Single-residue changes in a minibinder designed against a cupin domain protein

The target was a cupin domain-containing protein from Phyllobacteriaceae. The binding site centred on an exposed loop rich in aromatic residues, bordered by a short helix and several charged side chains.

Target sequence: MRRLSAPRGDAIPNNDRYPALVYPGVLGGANAPADIHALYARNGWGGGWTWEVFPFHHFHPDAFEALAVASGSARLMLGGPQGEEIDVQAGDVIVLPPGYGHRLIEKRDGFAVCGAYPAGQEDYTTLRDSDGYDDDVLAEMRRVPPPERDPIHGLPYAETA

Starting binder sequence: MKFNKNWTKKELKEKLKEFEKLLKEAKKKGKISKYEFPPPGKVADAFEDKDARDDQIESAFDAYEEVKKQ

The predicted pose of the binder on its target:
Amino acid sequence: MRRLSAPRGDAIPNNDRYPALVYPGVLGGANAPADIHALYARNGWGGGWTWEVFPFHHFHPDAFEALAVASGSARLMLGGPQGEEIDVQAGDVIVLPPGYGHRLIEKRDGFAVCGAYPAGQEDYTTLRDSDGYDDDVLAEMRRVPPPERDPIHGLPYAETA
Amino acid sequence: MKFNKNWTKKELKEKLKEFEKLLKEAKKKGKISKYEFPPPGKVADAFEDKDARDDQIESAFDAYEEVKKQ
Repeated sequence: MRRLSAPRGDAIPNNDRYPALVYPGVLGGANAPADIHALYARNGWGGGWTWEVFPFHHFHPDAFEALAVASGSARLMLGGPQGEEIDVQAGDVIVLPPGYGHRLIEKRDGFAVCGAYPAGQEDYTTLRDSDGYDDDVLAEMRRVPPPERDPIHGLPYAETA
Repeated sequence: MKFNKNWTKKELKEKLKEFEKLLKEAKKKGKISKYEFPPPGKVADAFEDKDARDDQIESAFDAYEEVKKQ
């Protein structure tokens, strides 16, 4: 597992309290969407969907987000334009704290991800780079409680992040 | 029904409402989990964005066709 951080940008705030988490290969071949969403539910994450990652830089000021790669592979930019490009493939999982930028750069081989959110955060907001942010958005991000458990191992999130 | 890149925003939203209804009906019958499919609201947001990608929208409608087979 990797912990990533990125500087606060003009358009993408990222998060100065919580890192992004990257779990390479953690699903061990159990990456069918039904299995991923069952795993999420066992660990208290819901409100899920299965699709792709937007091609524009965006973030959620009011939720943590899990993205599990169900199929194919992709190159993602995490943490805004000054962040990090990362290659992901089926079996990988990413967890993003509130405000952490992400976008699709390139996809291959039927790329699909399963997204989910902690209980109480399923009605999340999406803001993109052209929307910008202000101190009210930053204050909203600081009020988002961390989940009790990480979405994959069900361990206390405070000990994982 | 395949995605038509020449649809207006109104036409796309009408198609998404149709599939949203199908997803709700299939979930009630226990035939599928809606969480395994693209969420119609997210697809609408992507379509309206200036950086929209036709292949992502098409992939959503390909997945929605699987719901009709239920």

The 70-residue binder met this site with a loop and its second and third helices. All structures and outcomes below came from computational prediction, and none was confirmed by experiment. Each design carried one change and was compared with the parent sequence, meaning the best design up to that point. Changes always refer to the binder, and target residues are identified as such.

The first design carried F37→Y in the binder loop, where the phenylalanine had formed a backbone hydrogen bond with target T50. It ranked far better and became the parent sequence. The tyrosine only grazed target T50, while binder D51 and A52 gained packing on target F56 and F54, respectively, and binder D49 lost its salt bridge to target R128. The added hydroxyl had no evident partner on the target, so the benefit may have been indirect.

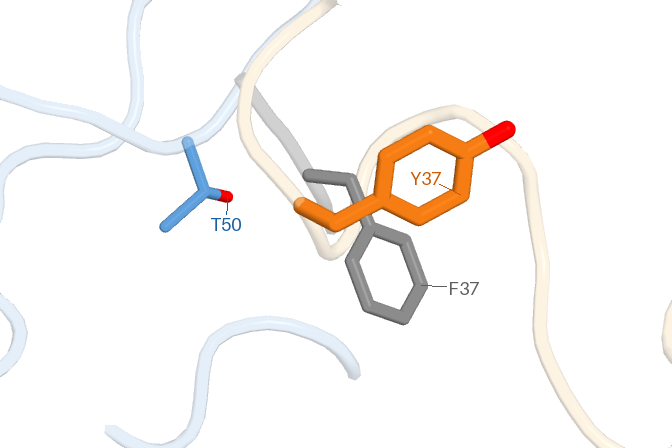
F37→Y beside target T50, with the old side chain in gray, the new one in orange and the target in blue. Only one of the repeated predictions is pictured each time, with dashes for its possible hydrogen bonds; the text follows the consensus of the predictions, so the two can differ.

P38→F replaced the next residue in the loop, a proline that rested on target W51. The design underperformed the parent sequence in silico by a wide margin. The phenylalanine reached target W49, W51 and F54, but the binder shifted and its A46 came away from target W51. Proline restricts the backbone, and that restraint, along with its compact shape, was probably worth more than added aromatic contact.

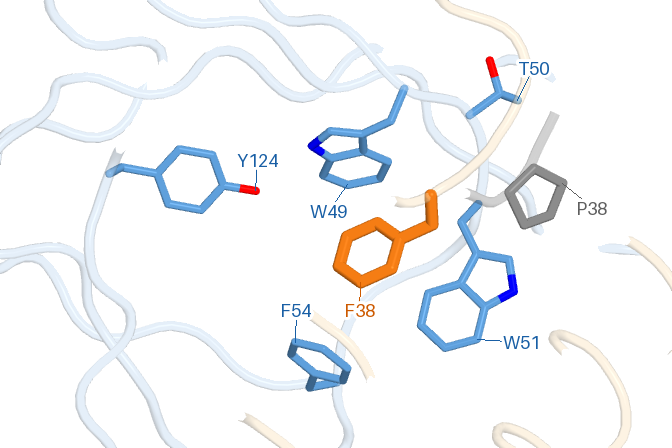
P38→F with target W49, T50, W51, F54 and Y124.

In the third helix, R53 lay against target P55 and hydrogen-bonded to the backbone of target I105. With R53→L, the design ranked far worse. Leucine packed on target P55 and F56 but could not supply the hydrogen bond. The pose moved and the salt bridge between binder D51 and target R128 disappeared, suggesting that the long polar side chain had helped to position the helix.

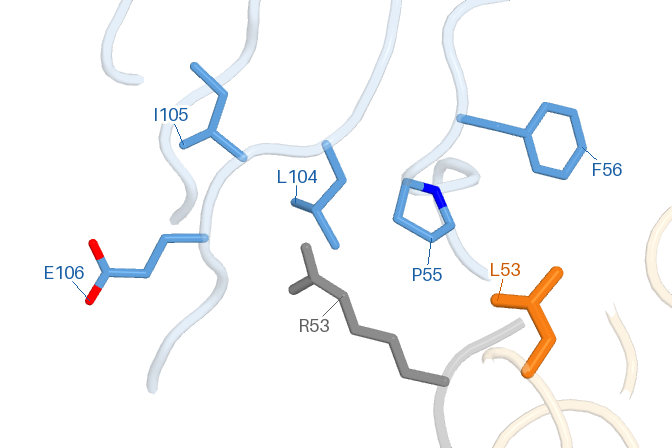
R53→L with target P55, F56, L104, I105 and E106.

A60→V enlarged an alanine further along that helix, in contact with target W51. This design ranked worse. Valine still touched the tryptophan, but binder A46 no longer did, and binder A52 left target F54. A branched side chain may have been too bulky for close packing here, and valine is also less suited to a helix than alanine.

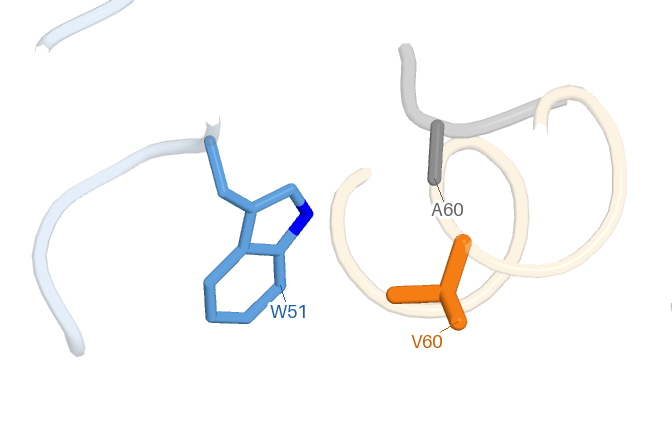
A60→V next to target W51.

Y35→L altered a loop residue that packed on target H37, G47 and G48 and used its backbone to hydrogen-bond with target H37 and T50. The result was a far worse ranking. Leucine preserved the hydrogen bonds and, of its own contacts, gave up only target G47, while binder I57 lost touch with target W51. A purely hydrophobic side chain may have been a poor match for the histidine and exposed backbone nearby.

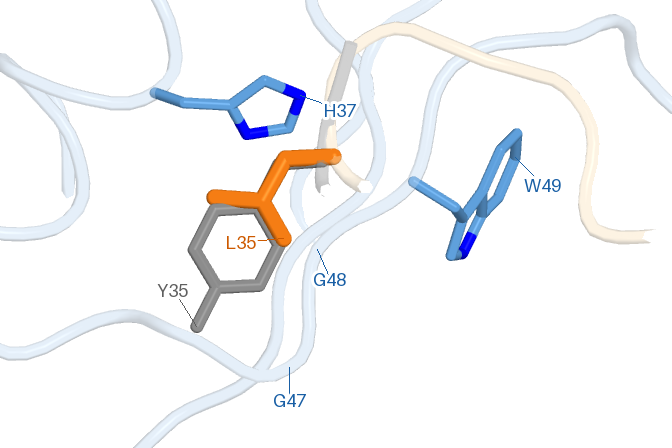
Y35→L with target H37, G47, G48 and W49.

S59, in the third helix, hydrogen-bonded to both target W51 and E52. The S59→I design underperformed heavily in silico. Isoleucine made only glancing contact with those residues and with target K107, and binder D55 lost its hold on that lysine. The likely cause was the removal of a small hydroxyl group that had satisfied polar partners on the target.

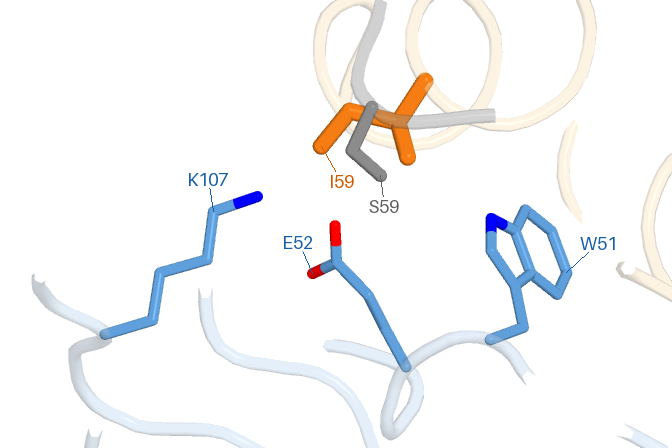
S59→I with target W51, E52 and K107.

The change E36→Q removed the charge from a loop glutamate that packed on target A34. It ranked far below the parent sequence. The glutamine had no persistent contact with the target, and the links from binder D51 to target F56 and R128 were lost. Because the glutamate had formed no salt bridge with the target, the contacts did not explain so large an effect.

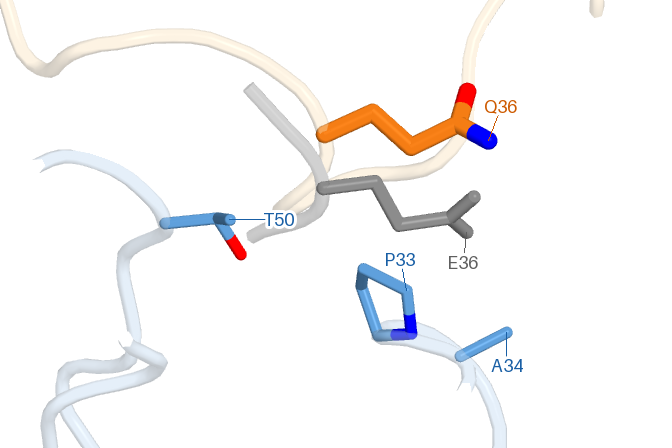
E36→Q with target P33, A34 and T50.

Y35→Q put a neutral polar residue in place of the tyrosine lying against target H37, G47 and G48. The ranking was essentially unchanged, and the parent sequence was retained. Like leucine, glutamine kept the backbone hydrogen bonds to target H37 and T50 and lost the contact with target G47. The aromatic ring therefore appeared dispensable, and polarity may have accounted for the difference between the two replacements.

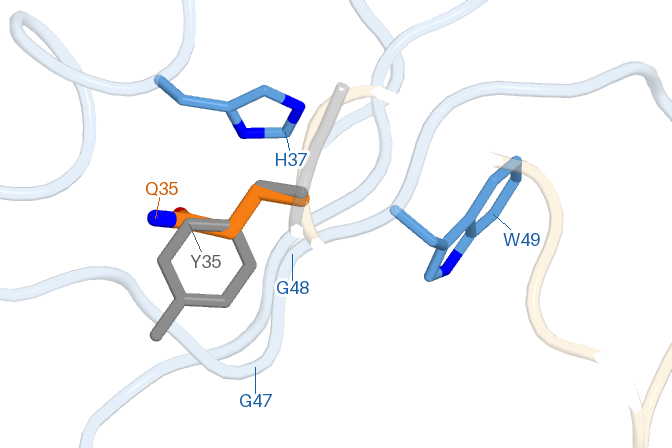
Y35→Q with target H37, G47, G48 and W49.

Q56 of the third helix packed on target E52 and hydrogen-bonded to target W51, E52 and the backbone of V53. The design with Q56→F ranked far worse. No reliable binding pose was predicted, so new contacts could not be assigned. A rigid ring presumably could neither fit the space occupied by the glutamine nor replace the hydrogen bonds of its amide.

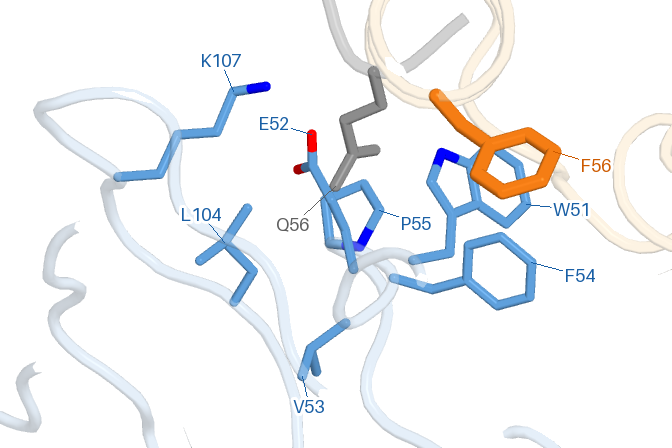
Q56→F laid onto the parent's pose, with target W51, E52, V53, F54, P55, L104 and K107.

Y35→D introduced a short acidic side chain where the tyrosine met target H37, G47 and G48. The design outperformed the parent sequence in silico and replaced it. Aspartate made the same contacts as leucine and glutamine had. Elsewhere, binder P39 gained packing on target W51 and binder K42 on target W49, although binder D51 lost its salt bridge to target R128. The order among the replacements, aspartate above glutamine above leucine, suggested a preference for polarity and perhaps for negative charge near target H37. The direct contacts alone did not distinguish them.

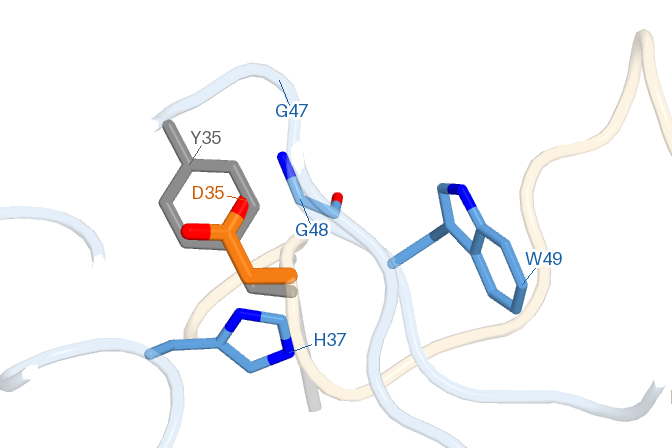
Y35→D with target H37, G47, G48 and W49.

G41, in the second helix, had no lasting contact with the target. When G41→K was introduced, the design ranked far worse. The lysine merely brushed target D123 and Y124 and formed no salt bridge, while binder D45 lost contact with target F54. Glycine can adopt backbone angles that are unfavorable for other residues, and the binder may have needed that freedom so soon after its loop.

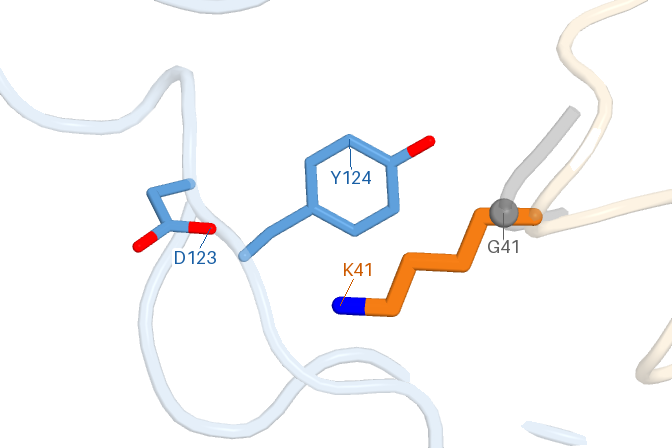
G41→K near target D123 and Y124.

A46→I enlarged an alanine in the same helix, which in the current parent sequence lay on target F54. In silico, this design underperformed substantially. Isoleucine touched both target W51 and F54, but binder P39 and D45, respectively, lost their contacts with those rings. The larger side chain seemed to displace its neighbors more than it filled empty space.

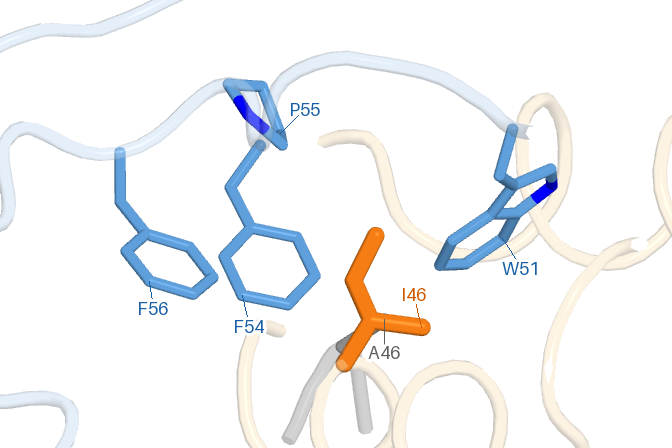
A46→I with target W51, F54, P55 and F56.

A60→Y placed an aromatic ring at the position where alanine packed on target W51. The design ranked far worse than its parent. The binder adopted a different pose, with the tyrosine only skimming target F54. Together with the milder penalty for valine, this pointed to a tight size limit at position 60.

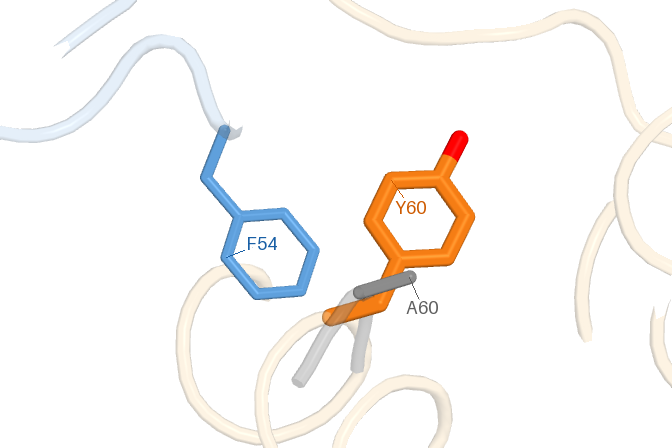
A60→Y with the old binder laid onto the new pose, beside target F54.

L12→F changed a residue in the first helix that made no sustained contact with the target. This design ranked better and was carried forward as the parent sequence. The phenylalanine also stayed clear of the target. Binder A46 moved from target F54 to W51, and binder D55 exchanged its salt bridge to target K107 for a backbone hydrogen bond and no longer lay near the like-charged target E52. Altered packing within the binder may have adjusted the helices, but the contacts established no cause.

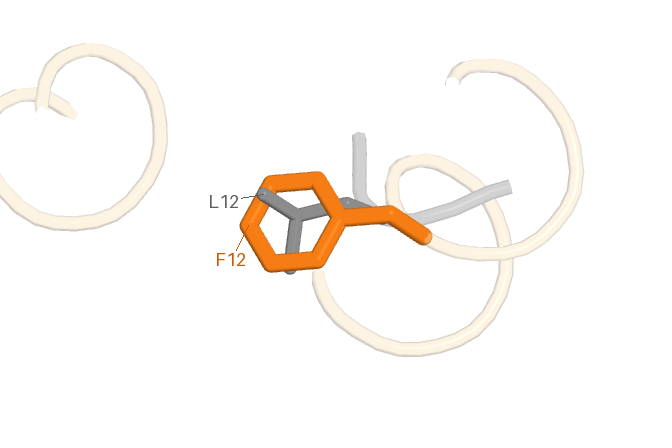
L12→F, with no target residue near enough to be drawn.

In the parent sequence, Y37 now formed a backbone hydrogen bond with target T50. Y37→H gave a design that ranked far worse. Histidine kept that bond, although binder D55 lost its hydrogen bond to target K107. The smaller, more polar ring may have supported the binder loop less well.

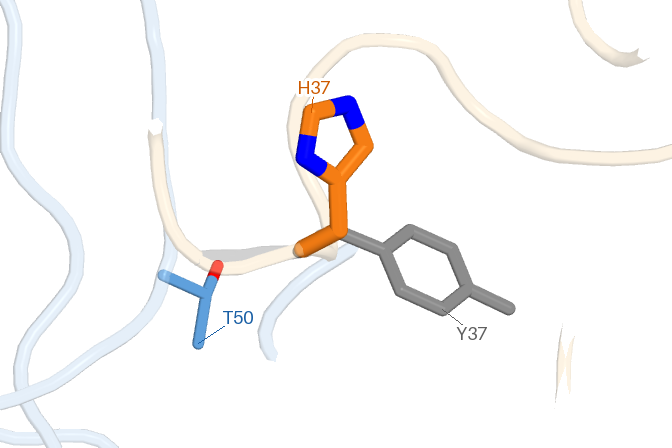
Y37→H beside target T50.

Q56→V shortened the glutamine that packed on target W51 and E52 and hydrogen-bonded to target E52 and the backbone of V53. The design underperformed markedly in silico. Valine retained the packing and made a backbone hydrogen bond to target W51, but the bonds to target E52 and V53 were gone. Both a large and a small hydrophobic residue had now ranked far worse here, which implicated the glutamine's amide as the important feature.

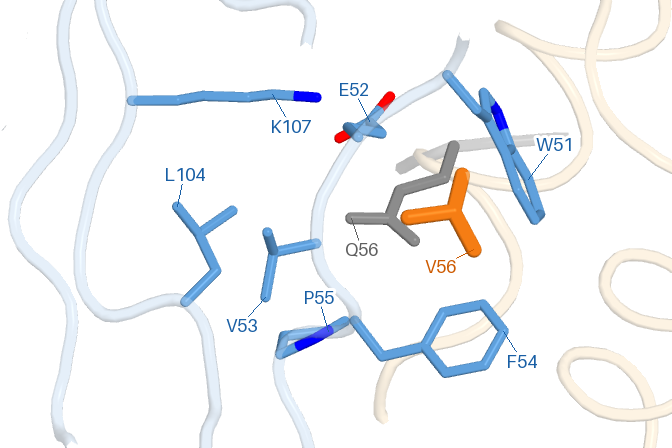
Q56→V with target W51, E52, V53, F54, P55, L104 and K107.

Y37→S kept a hydroxyl but removed the ring from the loop residue whose backbone paired with target T50. It ranked far worse than the parent sequence. The backbone bond persisted, and the other contacts offered no explanation. Since tyrosine outranked phenylalanine, histidine and serine, the position seemed to need a large ring and a hydroxyl together, possibly for interactions within the binder.

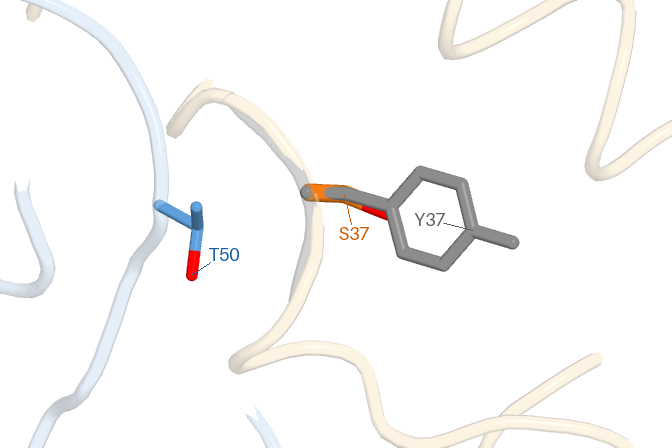
Y37→S beside target T50.

The best design overall carried L12→F/Y35→D/F37→Y. It ranked far better than the starting design, and its interface was predicted with confidence.

Final binder sequence: MKFNKNWTKKEFKEKLKEFEKLLKEAKKKGKISKDEYPPPGKVADAFEDKDARDDQIESAFDAYEEVKKQ

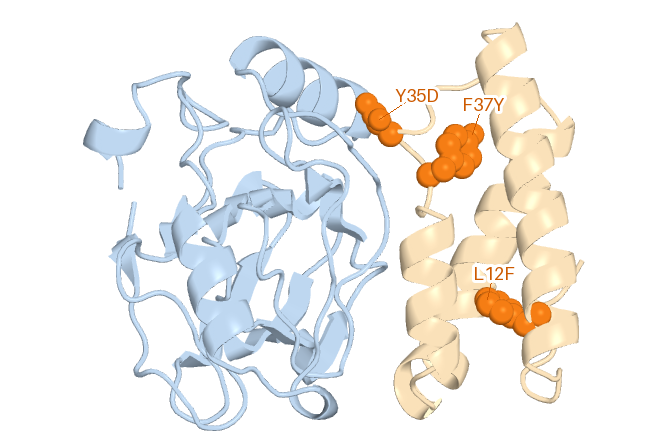
The final complex, with the target in pale blue, the binder in pale orange and the side chains that differ from the start as orange spheres.

Taken together, the predictions favored a binder that surrounded target W51 closely, using P38, P39, K42, V43, A46, Q56 and A60. Proline was preferred at binder position 38 and alanine at 46 and 60. Polar residues complemented this packing: binder Q56 hydrogen-bonded to target E52 and V53, binder S59 to target W51 and E52, and binder D49 formed a salt bridge with target R128. The binder loop paired with target T50 through its backbone and ranked best with aspartate at 35, glutamate at 36 and tyrosine at 37. Glycine at binder position 41, arginine at 53 and phenylalanine at 12, away from the interface, were also favored. The changes to avoid, according to the predictions, were added bulk against the target's aromatic loop, even where it created new contacts, and hydrophobic replacements for the side chains that hydrogen-bonded to the target.